Fitting a nanobody to a Rhodocytophaga CHRD domain-containing protein

A lone aspartate is the only charged residue at this site on a CHRD domain-containing protein from Rhodocytophaga. Around it lies mostly beta strand, rich in serine and glycine, with a few aliphatic side chains. The structures and binding changes described here were all computed, and none was measured.

Target sequence: MKEKINMITRLSVLVLATLFLNECNKSDDPKPAYPKNVSVAYKVSGTGVSKVTSLSYTNATGGSTSLTDTTIPFSVSFNGTVNVGDDLGLSVLHNNSATGNPFNIKLEIYVDNKLVKTETYEGTSSVIGAIVHFF

Starting nanobody: QVQLQESGGGLVQAGGSLRLSCAASGTISSFYAIGWYRQAPGKERELVAGITSDGETFYADSVKSRFTISRDNAKNTVYLQMNSLKPEDTAVYYCAALGLLPRFGLYWGQGTQVTVSS

Modelled complex:
């Protein structure tokens, strides 16, 4: 008589525990382990300047790509595999000495379509600028 | 790991000269660009001079003809020669190096104080 009542109570407790476990695990899953695949985008934009003296970024191989006399707005994207401690860099060199016109230059790094790093450089003087995102 | 150390700052009278030095832990010719920045109290940091790995130089208008950036690869050092100093040149001067490999970054020294009295 007591055992049959205990079986019904155990079944109800099991169903509730299963529901709690599912809800608890949903939001507390650890972040994906490395290595992982990501999409990367770099953007360089601005006003008062149509070309930058040079522009460099971390490419898909983990090396660097450097471009000279590069028209802005500039954009490049790729997919890559990253590990803990990998970095993505974006830099600009702008020699503004010839004109001295007011400008701004904005650098952006996107990972999986999310902006992860940005910096804006403003003024009338030349610029060496760089931003870096670490995984 | 890149390390930069500035030296040569100090107190000088207006019209005087100073030479700042930036010693690097890596080979200076391997940096894509090296620059001198300054920051006065309450002002934003500004680039005053830069030199590329190819030896091209550029300057802020406020220091043009008075300041000269140079590189000595044998001493692994970048210099800023500052002539005809003005009170408005008073600032903390920072060396910065743009490296692309093995770690991408703009690396900063600790800074050196330059004070120009009238």
């Amino acid at each position: 008589m007591k055992e049959k009542i205990n079986m019904i109570t155990r079944l109800s407790v099991l169903v509730l525990a299963t529901l709690f476990l599912n809800e608890c695990n949903k939001s507390d899953d650890p972040k994906p382990a490395y290595p992982k695949n990501v999409s990367v985008a770099y953007k360089v934009s601005g006003t008062g300047v149509s070309k930058v003296t040079s522009l460099s970024y971390t490419n898909a191989t983990g090396g660097s790509t450097s471009l000279t006399d590069t028209t802005i707005p500039f954009s490049v994207s790729f997919n890559g595999t990253v590990n803990v401690g990998d970095d993505l860099g974006l830099s600009v060199l702008h020699n503004n000495s010839a004109t001295g016109n007011p400008f701004n230059i904005k650098l952006e790094i996107y990972v999986d379509n999310k902006l992860v790093k940005t910096e804006t450089y403003e003024g009338t003087s030349s610029v060496i600028g760089a931003i870096v995102h670490f995984f | 790991q890149v390390q930069l150390q500035e030296s040569g700052g100090g107190l000088v009278q207006a019209g005087g000269s100073l030479r700042l030095s930036c010693a690097a832990s890596g080979t200076i010719s391997s940096f894509y660009a090296i620059g001198w920045y300054r920051q006065a109290p309450g002002k934003e940091r500004e680039l005053v001079a830069g030199i590329t790995s190819d030896g091209e130089t550029f300057y802020a208008d406020s220091v043009k003809s008075r300041f000269t950036i140079s590189r000595d690869n044998a001493k692994n050092t970048v210099y800023l020669q500052m002539n005809s100093l003005k009170p408005e040149d008073t600032a903390v001067y920072y060396c910065a190096a743009l490296g692309l490999l093995p770690r991408f970054g703009l690396y900063w020294g600790q800074g050196t104080q330059v004070t120009v009295s009238s």

Numbering runs sequentially along each chain, with no antibody scheme, and the aspartate is target D87. At the start, the binder's CDR3 laid F104 across target S56, Y57, G89, L90 and S91. Binder Y37, L47, F58 and L98 gathered around target I128. Each round applied substitutions to the best design so far, the incumbent.

Round 1 tried G35->D in CDR1 with L101->W, F104->I and G105->V in CDR3, and predicted affinity was far lower. The variant could not be placed reliably, so its contacts are unknown. Losing the broadly packed F104 ring may have mattered, as may putting side chains on two glycines that grazed target I128 and V132.

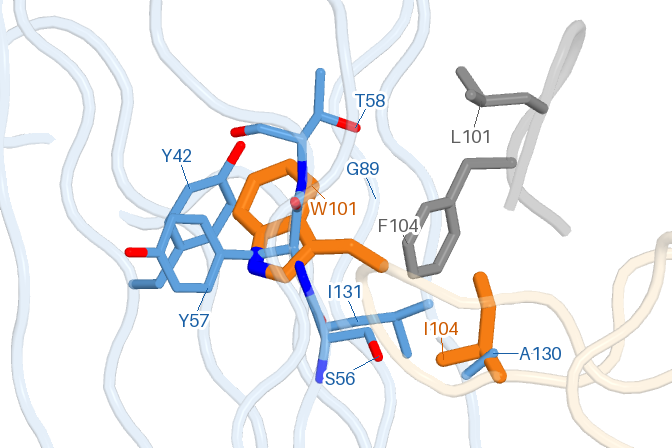
F104->I and L101->W overlaid on the earlier pose, with old side chains gray, new ones orange, and target residues including S56, Y57 and G89 blue. These views use one predicted model apiece and draw its polar contacts as dashes; a bond that most other predictions lack is treated as absent in the text.

Round 2 combined Y32->F, A33->L and I34->V in CDR1 with L101->R, and came out far behind in the prediction. Without its hydroxyl, binder residue 32 lost a hydrogen bond to target S54. L33 gained packing against target I128, but R101 only brushed target D87, where leucine had rested on G63. The pose shifted, taking binder F58 off target S126 and I128. No single substitution can take the blame.

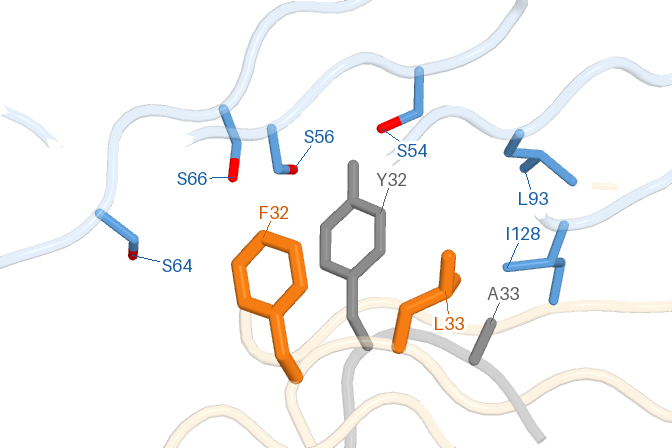
Y32->F and A33->L near target S54, S66, L93 and I128.

In round 3, S53->D in CDR2 and R103->H in CDR3 were together expected to hurt. Binder R103 had hydrogen bonded to the backbone of target G85, and histidine bonded to D87 instead. Residue 53 had no consistent contact in either form, so the contacts do not readily explain the drop.

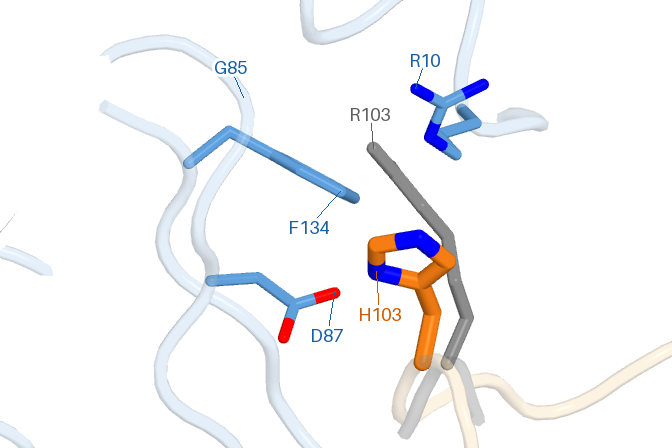
R103->H with target G85, D87 and F134.

Round 4 paired I34->S with the CDR3 substitution L106->I, giving what was expected to be a weaker binder. I106 sat against target G129 and A130, where leucine had skimmed I128 and A130, and binder R103 picked up target F134. Those gains do not account for a loss. Residue 34 usually points into a nanobody's core, so serine may have left CDR1 less well supported.

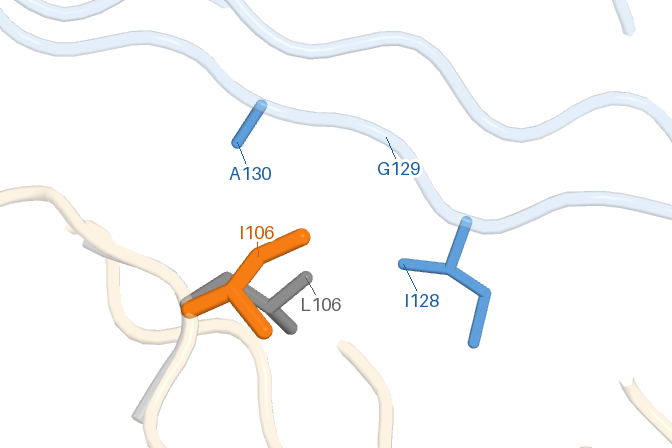
L106->I beside target I128, G129 and A130.

Round 5 made R103->Y and F104->L, and predicted affinity was much lower. No dependable pose emerged. The pair removed the arginine that bonded to target G85 and the ring covering target G89. A glycine in a strand leaves backbone exposed, which a flat ring probably covers better than a branched leucine.

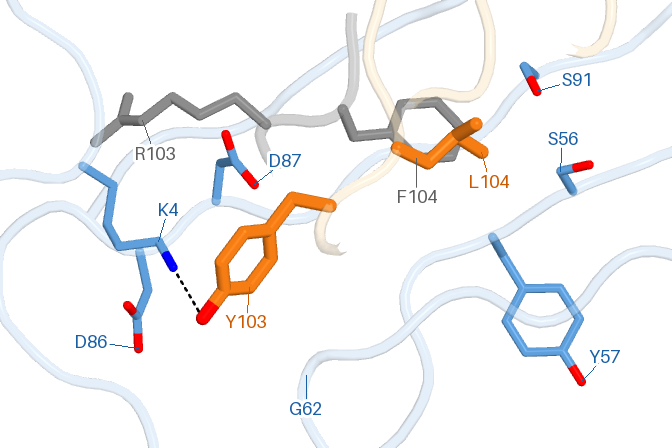
F104->L and R103->Y with target S56, Y57, D87 and S91.

Round 6 changed CDR2 with F58->H and Y59->N, and fell far behind in the prediction. Binder F58 had lain against target L93, N95, S126 and I128, while Y59 made a backbone hydrogen bond with target S97. The new placement was too uncertain to read, but a polar histidine plausibly suits that leucine and isoleucine less well.

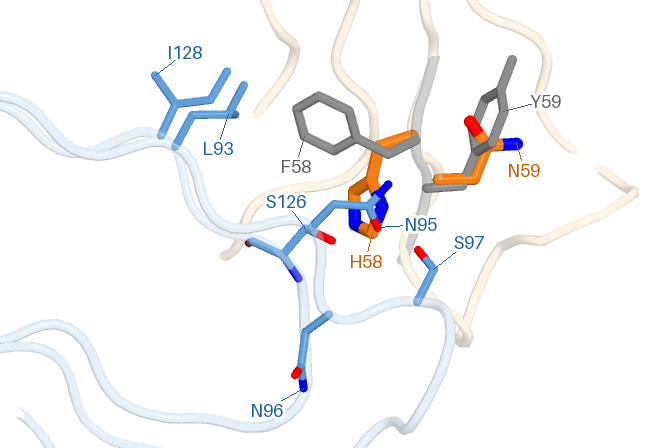
F58->H and Y59->N overlaid on the earlier pose, near target L93, N95, S97 and I128.

Round 7 tested R103->Y with F104->I, a variant expected to be a much weaker binder. Y103 leaned on target D87 without the old bond to G85. I104 kept target S56, Y57 and G89 but no longer reached L90 or S91, and binder Y32, F58 and L100 also lost packing. This fits the idea that a smaller side chain cannot span the patch, though the tyrosine may have contributed.

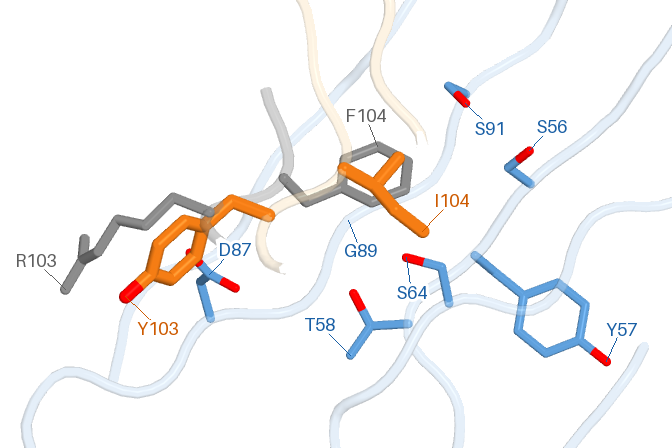
F104->I and R103->Y among target S56, Y57, D87, G89 and S91.

Round 8 brought Y59->V together with F104->L, which was expected to hurt badly. The complex had no trustworthy geometry. Because the link between binder Y59 and target S97 involved backbone, the missing ring at 104 is the more obvious suspect, but it was not isolated.

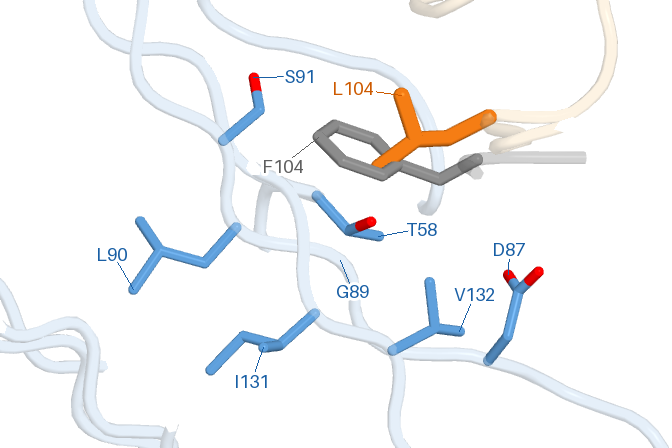
F104->L overlaid on the earlier pose, by target G89, L90, S91 and V132.

Round 9 rewrote CDR3 with L100->I, F104->Q, G105->L and L106->F, and predicted affinity was far lower. There was no credible pose to inspect. Binder L100 had rested on target S56 and S64, while G105 and L106 made only glancing contact. A polar residue at 104 followed by extra bulk may have kept the loop from lying flat.

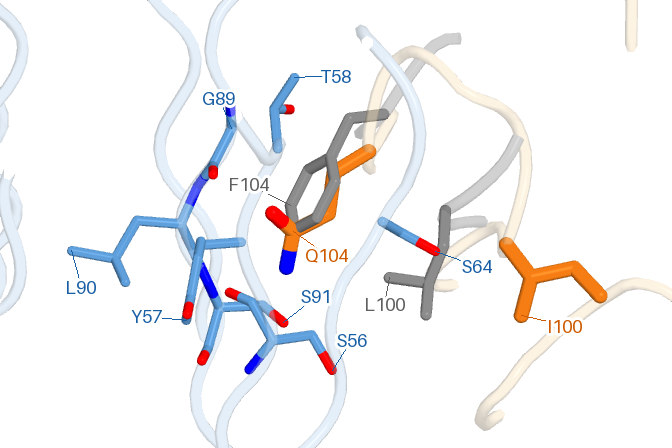
F104->Q and L100->I overlaid on the earlier pose, with target S56, S64, G89 and S91.

Round 10 spread Y32->F, F58->Y, L98->I and L100->F across the three CDRs, and came out far behind in the prediction. These look conservative, yet each altered a contacting side chain, including binder L98 against target S91 and I128. The hydroxyl that bonded to target S54 was also gone. With the binder's placement unresolved, the cause stayed open.

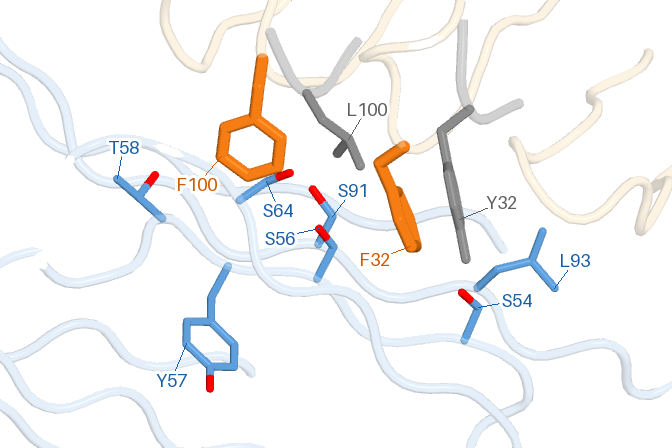
Y32->F and L100->F near target S54, S56 and S64.

Round 11 introduced A33->L in CDR1 and T52->F in CDR2, and the result was expected to be a stronger binder. Alanine had scarcely reached target I128, and threonine had scarcely reached L93. Now L33 packed against both, and F52 covered target S54 and L93, probably burying the hydrophobic patch more fully. The pose shifted, letting framework E44 hydrogen bond to target T124 and S125, while binder F58 left target N95 and S126 and Y32 lost its packing against S54. L33 had also appeared in round 2, so it was no guarantee of improvement. The pair was carried forward in the new incumbent.

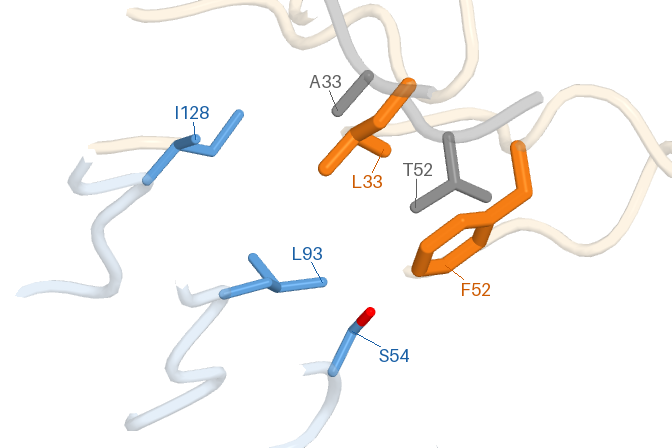
A33->L and T52->F with target S54, L93 and I128.

Round 12 repeated S53->D and R103->H on this background, where they were expected to hurt greatly. The nanobody took a different pose. Binder R103 had been lying against target F134, whereas H103 merely grazed target S66, and D53 grazed target I5. The pair had now lost twice, without showing which member was responsible.

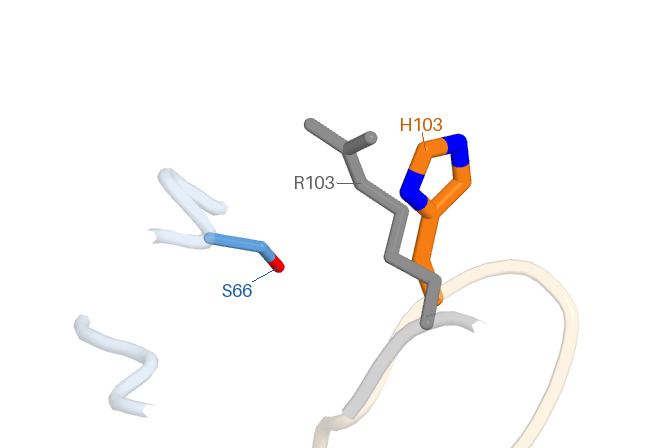
R103->H near target S66, with the old binder overlaid on the new pose.

Round 13 applied Y32->H and F58->N, and predicted affinity was much lower. In the incumbent, Y32 bonded to target S54 and touched S66, while F58 sat on target L93. The variant gave no reliable pose. A small, polar asparagine would presumably be poor cover for that leucine.

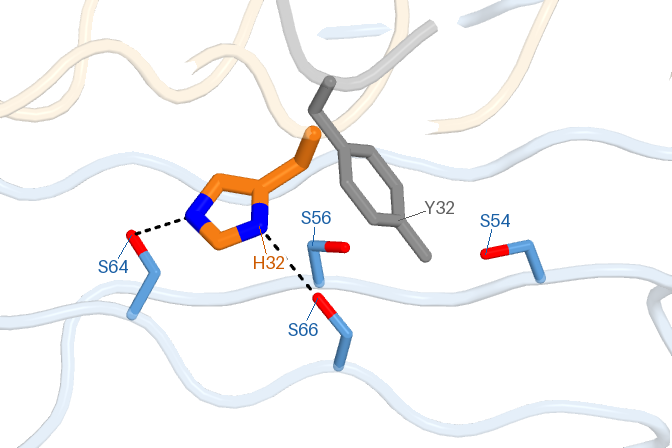
Y32->H among target S54, S56, S64 and S66.

Round 14 tried F104->R and L106->V, which finished far behind in the prediction. R104 formed a salt bridge with target D87 and a hydrogen bond to T58, but gave up the ring's packing on Y57, G89, L90 and S91. The shorter V106 only brushed target A130, where leucine had been seated on I128 and A130. The new charge pair apparently could not repay the lost packing.

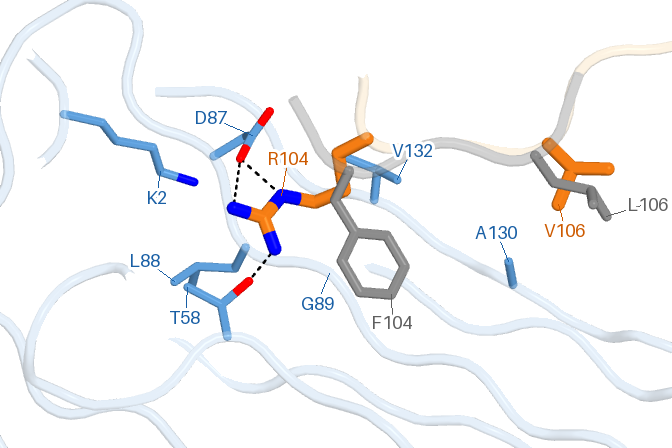
F104->R and L106->V with target T58, D87, G89, A130 and V132.

Round 15 combined Y32->H and I34->V with the CDR3 substitutions G99->Q and R103->H, and came out ahead in the prediction. H32 hydrogen bonded to target S56 in place of S54, and H103 traded packing on target F134 for a hydrogen bond to D87. V34 and Q99, like their predecessors, made no lasting contact. Binder L101 gained target S64, and E44 lost a bond to target S125. Histidine can suit hydroxyl and carboxylate partners, but both histidines had appeared in losing variants, so any benefit seems to depend on context. All four substitutions were kept.

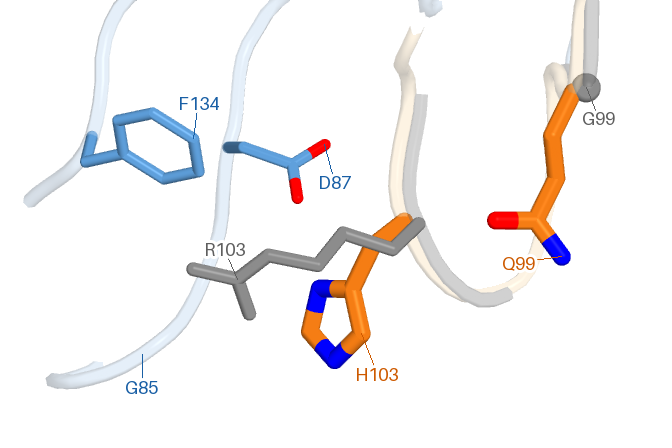
R103->H and G99->Q with target G85, D87 and F134.

The round 15 design was the best overall, with predicted affinity far higher than the start and a confidently modelled interface. It carried Y32->H, A33->L, I34->V, T52->F, G99->Q and R103->H.

Final nanobody: QVQLQESGGGLVQAGGSLRLSCAASGTISSFHLVGWYRQAPGKERELVAGIFSDGETFYADSVKSRFTISRDNAKNTVYLQMNSLKPEDTAVYYCAALQLLPHFGLYWGQGTQVTVSS

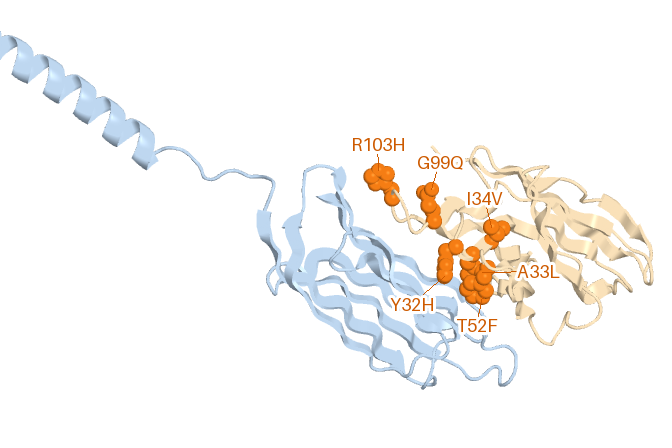
The final complex, with the target pale blue, the binder pale orange and side chains that differ from the start as orange spheres.

For this target, the predictions favored broad nonpolar cover of the strands, edged with hydrogen bonds. They favored phenylalanine at binder 104, over target G89 to S91 and V132, and a cluster of binder L33, F52 and F58 around target L93. Binder leucines 47 and 106 covered target I128, while leucines 98, 100 and 101 lay on the serine and glycine surface. The framework mattered to the modelled interface too, with Y37 and E44 bonding to target backbone at I128, T124 and S125, and D61 meeting target S97.

At binder 32 and 103, the best prediction used histidines to hydrogen bond with target S56 and D87, although only as part of a larger set. Every variant that replaced binder F104 or F58 fell far behind, as did those with F32, and both with D53 lost ground. None of these changes was tested alone, but the predictions favor keeping both rings, avoiding aspartate at 53, and not giving up packing for a salt bridge to target D87.